The binder covers one face of the β-sheet of a DUF503 domain-containing protein from Bacillota. Small and hydrophobic side chains fill the middle of this surface, with polar and charged groups around the rim. The structures here are computed, so every effect on binding is a prediction rather than a measurement.

Target sequence: MFIRAIAIDIHIPGARTLKDKRQVLQSIIVRLRRLNLSVAEVGYQDQWQRAALGVAMVGADLGLLEQLQAQILRLIEESYPVEIAHWEIRDYE

Starting binder: MREFVRRLKRAAKNGATPNQLRAFLVVLAEEYGGLIPDQLEQAREQIREAEERGFSEEELISVIVSAIVALVLAIEFARRSRRRRRRR

In silico complex, binder last:
């Protein structure tokens, strides 16, 4: 069993209200949960153009987790009006 | 929190049942439930939904472990944010 967590720092330049941010962020969260990923908003709750998402992944093969991570980052940047400012990972032995 | 996740992983590797793994969620709820109530409820809902959809034991173990890890991240970030606000 391999466990990887990723924290993703996201900018939402088109968000003009907190409601705009919520709509975009909820769409991302729902999409990731449909891929059987565990997702939580982990930061910047009081800012409307910034968010941090934590994604947890569990699998039998680290190579598959690496592929899933790349898929997640690509999905967010390509499918939503957001920019990923940075991301970081944590692996649990 | 790293040691908490290491214990969770070790329990799963050593054949803990889904109910035994849920005990880890109970610990977080008792200690940190007031800090991250929304994220805690979302983790509970995800696990309930997996049970209702008839996930296999192996699938349910994965959902419980990943939901707990996501909650751990939320707790860690919330503790940083509270320190910044208190300094104001």

This 88-residue minibinder lays helix 4 across the sheet, while helix 1 meets the target's two chain ends and helix 3 runs beside the strand carrying target Ser38. Each candidate is made from the best design so far, called the parent. Changes are always to the binder, and target residues are labelled as such.

## Candidate 1: positions 2 and 77

Arg2→Asp replaces a helix 1 residue that grazes target Arg90, and Phe77→Tyr alters a helix 4 ring resting on target Ala7 and Val42. Relative to the starting design, the pair strengthens the predicted association and is carried forward. Asp2 forms a salt bridge with target Arg90, while Tyr77 keeps the ring's contacts. Turning repulsion into attraction is a plausible reason, though neither change is tested alone.

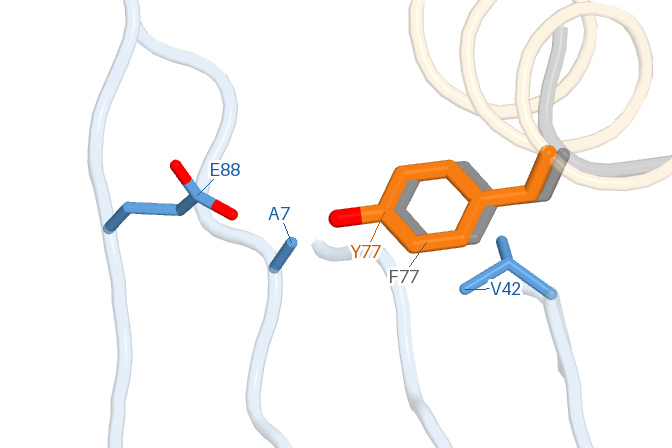
Phe77→Tyr, with the old side chain gray, the new one orange, and target Ala7, Val42 and Glu88 blue. These views use one predicted model apiece and draw its polar contacts as dashes; the text goes by what most predictions agree on, which may be fewer bonds.

## Candidate 2: position 67

Ala67→Glu changes a helix 4 residue whose backbone hydrogen-bonds to target Ser38. The thing to know about this change is that it greatly strengthens the modelled interaction, so it stays. Glu67 keeps the backbone bond and adds side-chain bonding and packing to that serine, which probably explains the gain. Binder Gln46 meanwhile leaves target Leu37 and Ser38 for target Arg33.

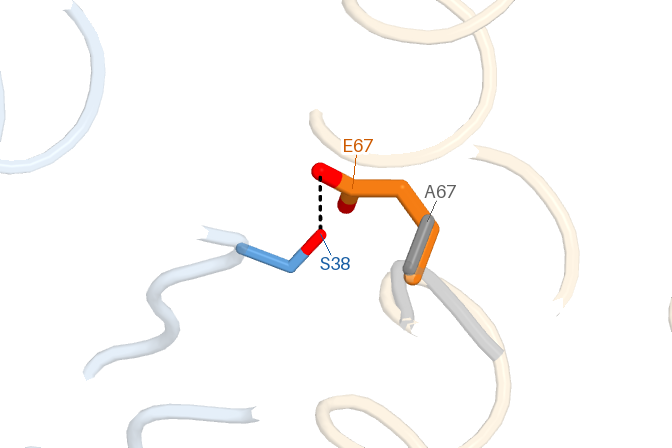
Ala67→Glu beside target Ser38.

## Candidate 3: positions 26 and 67

Val26→Lys changes a helix 2 residue with no lasting target contact, and Glu67→Ala removes the side chain bonded to target Ser38. Judged against the parent, the pair confers sharply diminished predicted binding. Lys26 stays off the target, Ala67 keeps only the backbone bond, and binder Gln46 returns to its earlier partners. This fits an important role for Glu67, although Lys26 may also cost something.

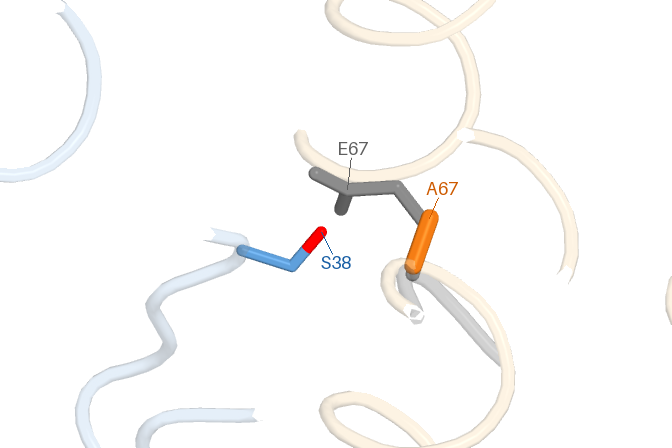
Glu67→Ala beside target Ser38.

## Candidate 4: position 73

Leu73→Ile reshapes a helix 4 side chain lying over target Ala5 and Gly54. Once it is in the sequence, expected affinity is about unchanged, and the parent stands. Ile73 also reaches target Val42, but the two isomers seem to fill this space similarly well.

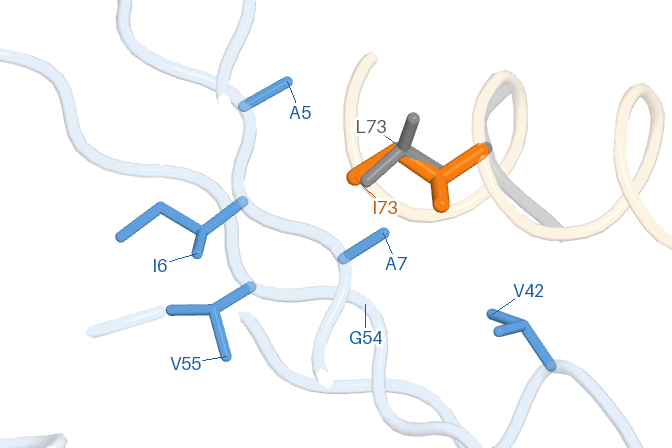
Leu73→Ile over target Ala5, Ala7, Val42 and Gly54.

## Candidate 5: positions 70 and 73

Ala70→Val enlarges a helix 4 residue touching target Ser38, and Leu73→Ile returns over target Ala5 and Gly54. This binder is predicted to outperform the parent, and both changes are kept. Val70 spreads across target Ser38, Val39, Ala40, Val55 and Ala56. Since Ile73 alone made little difference, the valine likely supplies the gain by filling space above the sheet, perhaps with Ile73's help.

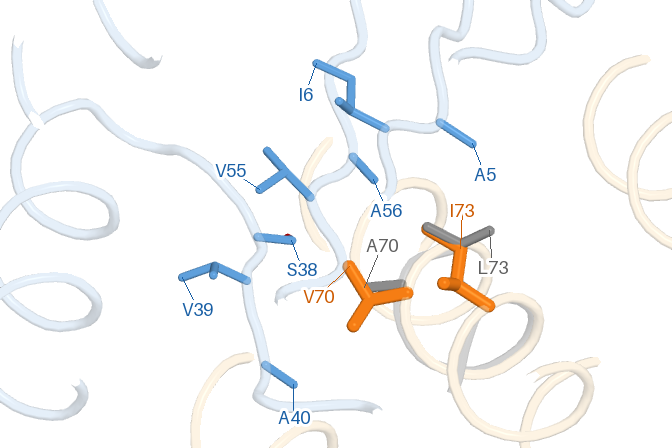
Ala70→Val and Leu73→Ile over target Ala5, Ser38, Ala40 and Ala56.

## Candidate 6: position 13

Lys13→Asn replaces a helix 1 residue that only brushes target Met1. Relative to the parent, it does not appreciably alter the predicted association and is set aside. Asn13 hydrogen-bonds to the backbone of target Met1, but a bond at the rim may do little more than replace one to water.

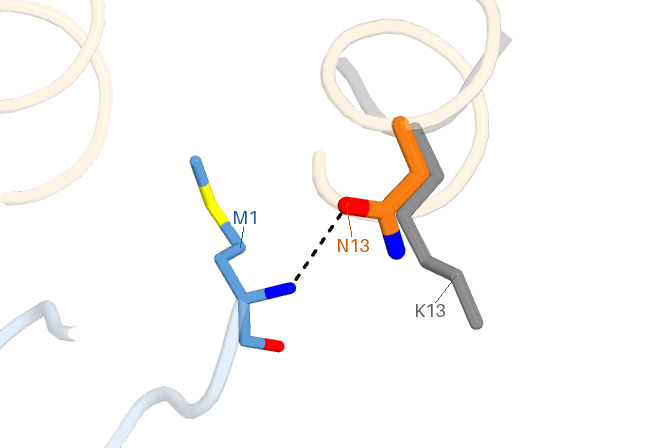
Lys13→Asn next to target Met1.

## Candidate 7: position 6

Arg6→Glu reverses a helix 1 charge just within reach of target Tyr92. The point here is that it leaves the modelled interaction about where it was, so Arg6 stays. Glu6 leans on the tyrosine, but binder Lys9 loses its hydrogen bonds to the backbone of target Met1 and Tyr92. Gains and losses may cancel.

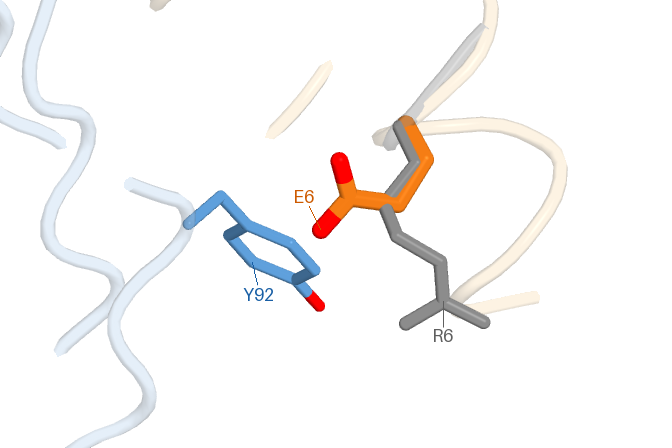
Arg6→Glu next to target Tyr92.

## Candidate 8: positions 9, 13, 47 and 66

Lys9→Arg, Lys13→Asn, Ile47→Val and Ser66→Thr come together. Lys9 bonds to the backbone at both target chain ends, Lys13 brushes target Met1, and Ile47 in helix 3 has no steady partner on the target. Ser66 in helix 4 bonds to target Ser38 and touches target Ala56.

Judged against the parent, the set confers improved predicted binding, and all four are carried forward. Arg9 still bridges the chain ends, Asn13 bonds to and rests against target Met1, and Val47 stays off the interface. Thr66 keeps the serine's contacts while reaching target Met57 and Val58. Extra packing with the hydroxyl preserved could help, but no single change can take the credit.

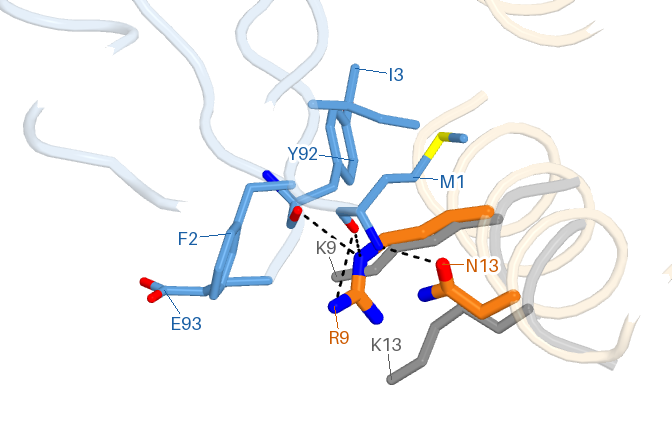
Lys9→Arg and Lys13→Asn with target Met1, Ile3, Tyr92 and Glu93.

## Candidate 9: positions 70 and 77

Val70→Met replaces the valine spanning the strands that carry target Ser38 and Ala56, and Tyr77→Ile removes the ring on target Ala7, Val42 and Ala52. Once both are in, expected affinity is lower. Met70 loses target Val55 and Ala56, and Ile77 holds only target Val42. Poorer coverage of the sheet at either position could be responsible.

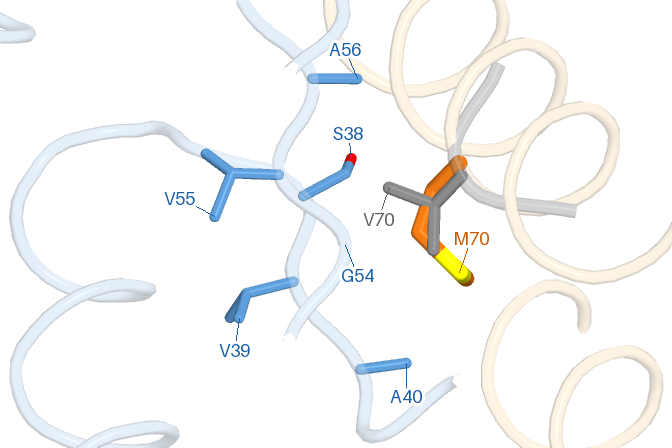
Val70→Met over target Ser38, Ala40, Val55 and Ala56.

## Candidate 10: positions 2, 9, 42 and 69

The changes are Asp2→Leu, Arg9→Tyr, Gln42→Asp and Val69→Gln. In the parent, Asp2 pairs with target Arg90, Arg9 bridges the target's ends, Gln42 in helix 3 skims target Arg33 and Ala40, and Val69 in helix 4 covers target Ile3, Ala5 and Ala56. Assessed together, they give a binder predicted to underperform the parent.

Asp42 gains a salt bridge to target Arg33, but Leu2 gives up the one to target Arg90. Tyr9 loses the bond to target Tyr92, and Gln69 leaves target Ile3 and Ala5. These losses, including a polar amide on a hydrophobic patch, probably outweigh the new bridge.

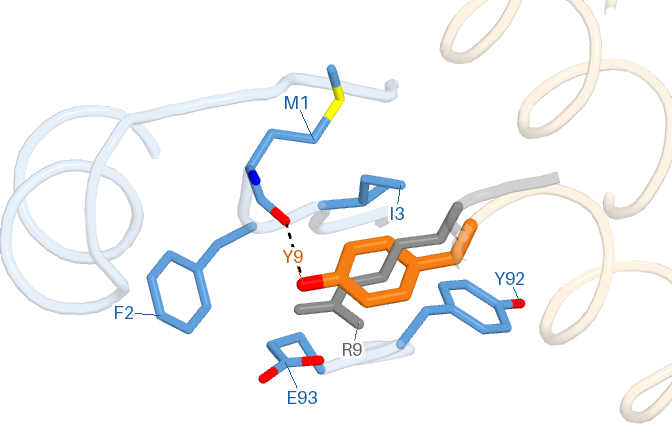
Arg9→Tyr with target Met1, Ile3, Tyr92 and Glu93.

## Candidate 11: positions 2, 6, 13 and 39

Asp2→Phe and Arg6→Met replace residues touching target Tyr92, while Asn13→Tyr and Gln39→His replace those bonded to the backbone of target Met1 and Glu41, respectively. Relative to the parent, the predicted association hardly moves, and none is kept. Phe2 lies against target Arg90 and Tyr92, Met6 and His39 preserve their predecessors' contacts, and Tyr13 scarcely reaches target Met1. Aromatic packing may compensate for the lost Asp2 salt bridge.

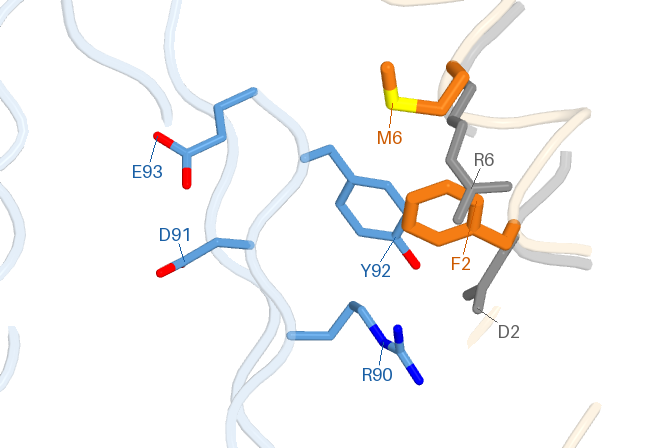
Asp2→Phe and Arg6→Met along target Arg90 to Glu93.

## Candidate 12: positions 66 and 70

Thr66→Leu removes the hydroxyl bonded to target Ser38, and Val70→Met again replaces the valine in the middle of the sheet. The thing to know is that the pair weakens the modelled interaction. Leu66 reaches target Leu37 but cannot bond to the serine, and binder Glu67 loses its backbone bond there too. Met70 touches only target Ser38 and Ala40. Both side chains may be too large for this close approach.

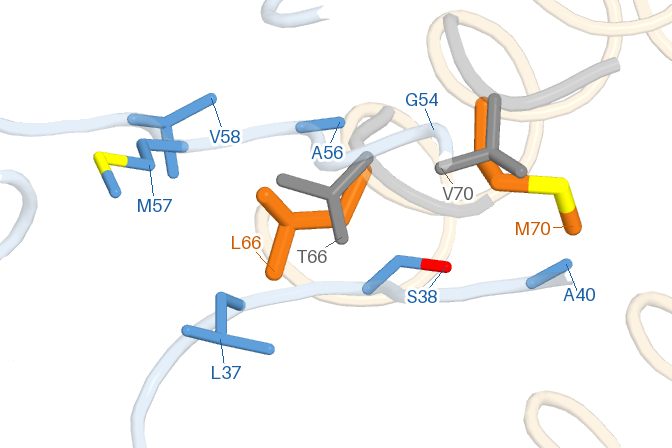
Thr66→Leu and Val70→Met over target Leu37, Ser38, Ala40 and Ala56.

## Candidate 13: positions 5 and 66

Val5→Tyr enlarges a helix 1 contact with target Tyr92, and Thr66→Met replaces a hydrogen-bond partner of target Ser38. Judged against the parent, they confer greatly diminished predicted binding. Tyr5 adds target Ile3 and Met66 adds target Leu37, but position 66 loses its bond. So do binder Asp2 at target Tyr92 and binder Arg9 at target Met1, suggesting that the added bulk disturbs how the helices sit.

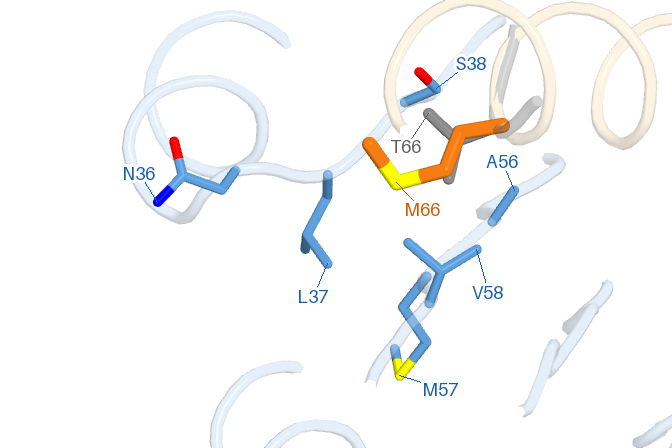
Thr66→Met among target Leu37, Ser38, Ala56, Met57 and Val58.

## Candidate 14: position 13

Asn13→Met removes the amide bonded to the backbone of target Met1. With it in the sequence, expected affinity is essentially unchanged, and the parent stands. Met13 keeps the packing without the hydrogen bond, again suggesting that this bond contributes little.

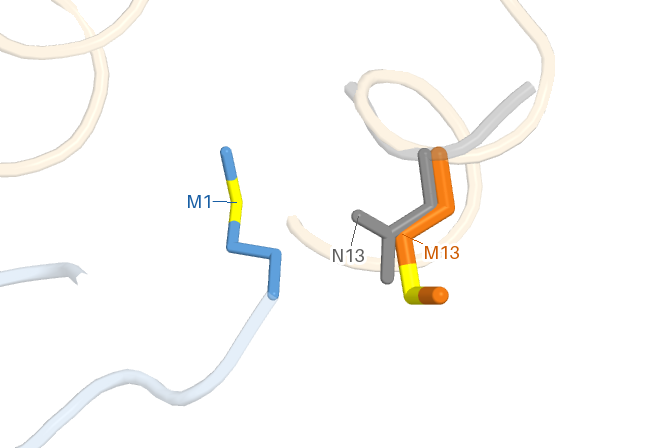
Asn13→Met next to target Met1.

## Candidate 15: positions 9 and 39

Arg9→Phe replaces the residue bonded to the backbone of target Met1 and Tyr92, and Gln39→Arg the helix 3 residue bonded to that of target Glu41. This binder is predicted to underperform the parent by a wide margin. Phe9 packs broadly against the target's ends without hydrogen-bonding. Arg39 also loses its bond, touching target Ala40 and bringing positive charge near target Arg33. Lost bonds and repulsion probably both contribute.

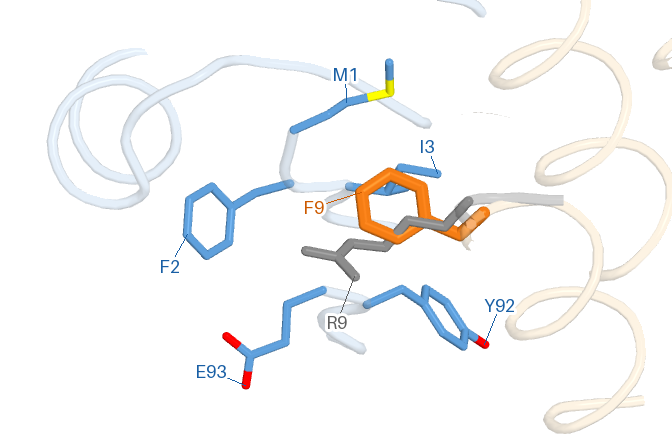
Arg9→Phe with target Met1, Phe2, Ile3, Tyr92 and Glu93.

## Candidate 16: positions 46, 73, 76 and 84

Here come Gln46→Arg, Ile73→Phe, Glu76→Arg and Arg84→Leu. Gln46 rests on target Arg33, Ile73 covers target Ala5, Val42 and Gly54, Glu76 forms a salt bridge with target Arg90, and Arg84 lies farther along helix 4, off the interface. Relative to the parent, the set weakens the predicted association.

Arg46 and Arg76 now each face a target arginine, and Phe73 shifts from target Val42 and Gly54 toward target Ile6, Ala7 and Arg90. Repulsion and displaced packing are both plausible causes.

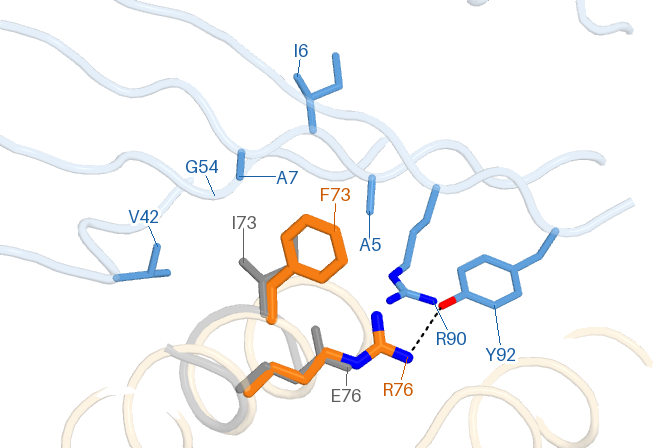
Ile73→Phe and Glu76→Arg with target Ala5, Ala7, Val42 and Arg90.

## Candidate 17: positions 67 and 73

Glu67→His replaces the carboxylate bonded to target Ser38, and Ile73→Tyr the side chain over target Ala5, Val42 and Gly54. What matters is that together they weaken the modelled interaction. His67 keeps a side-chain bond to the serine but loses the backbone one. Tyr73 shifts much as Phe73 did, hinting that rings fit poorly here, though neither is tested alone.

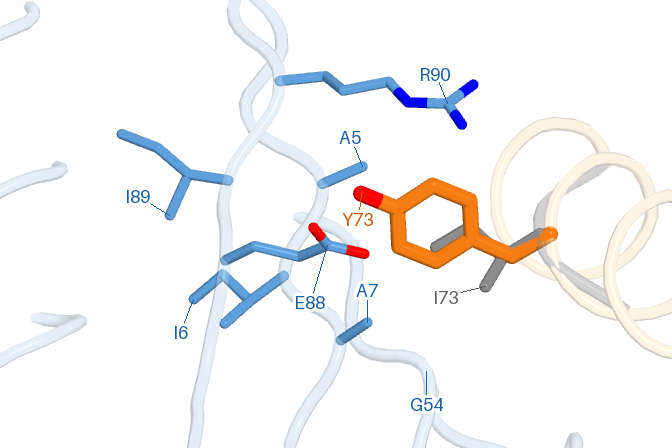
Ile73→Tyr with target Ala5, Ile6, Ala7 and Arg90.

## Candidate 18: positions 6 and 74

Arg6→Asn shortens a residue lying on target Tyr92, and Ala74→Met lengthens a helix 4 residue against target Val42. Judged against the parent, the pair confers diminished predicted binding. Asn6 hardly reaches the tyrosine, Met74 finds no new partner, and binder Arg9 and Gln39 lose their bonds to the target backbone. The methionine may act as a wedge, but the two effects cannot be separated.

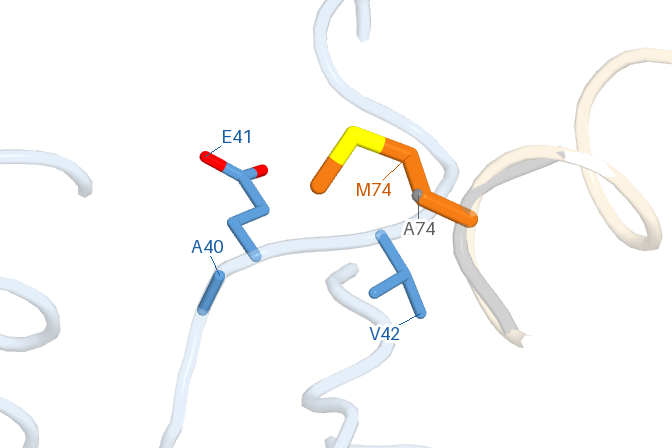
Ala74→Met beside target Ala40, Glu41 and Val42.

## Candidate 19: position 46

Gln46→Asn shortens the helix 3 amide resting on target Arg33. This binder is predicted to perform like the parent, so the change is not kept. Asn46 hydrogen-bonds to the arginine instead of packing against it, apparently an even trade.

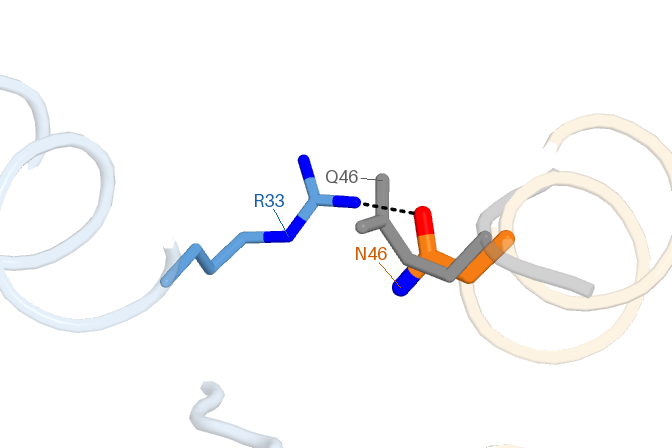
Gln46→Asn beside target Arg33.

## What the predictions favor

The best design overall is candidate 8, with predicted binding far better than the start. It carries Arg2→Asp, Lys9→Arg, Lys13→Asn, Ile47→Val, Ser66→Thr, Ala67→Glu, Ala70→Val, Leu73→Ile and Phe77→Tyr.

Final binder: MDEFVRRLRRAANNGATPNQLRAFLVVLAEEYGGLIPDQLEQAREQVREAEERGFSEEELISVIVTEIVVLVIAIEYARRSRRRRRRR

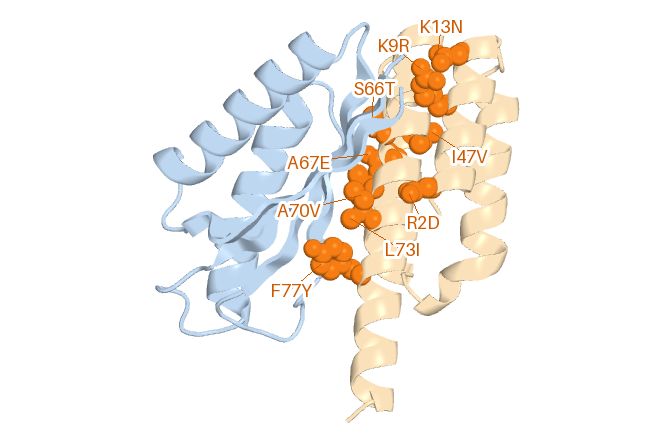
The final complex, with the target pale blue, the binder pale orange and side chains that differ from the start as orange spheres.

The predictions favor a helix 4 that hydrogen-bonds to target Ser38 and lies close against the sheet. Glu67 has the clearest support, and a small hydroxyl residue such as Thr66 serves the same site. Beside them, the preferred surface is compact and hydrophobic: Val69, Val70, Ile or Leu at 73, and Ala74, followed by an aromatic ring at 77.

At the rim, the predictions favor Arg or Lys at binder position 9 to bond to the target's chain ends, a hydrogen-bonding partner for target Glu41 at position 39, and acidic residues at 2 and 76 facing target Arg90. Binder positions 2, 6, 13 and 46 tolerate some alternatives.

The things to avoid, inferred mostly from combined changes, are bulkier side chains at binder positions 66, 70, 73 and 74, aromatic rings at 9, and added positive charge beside target Arg33 or Arg90.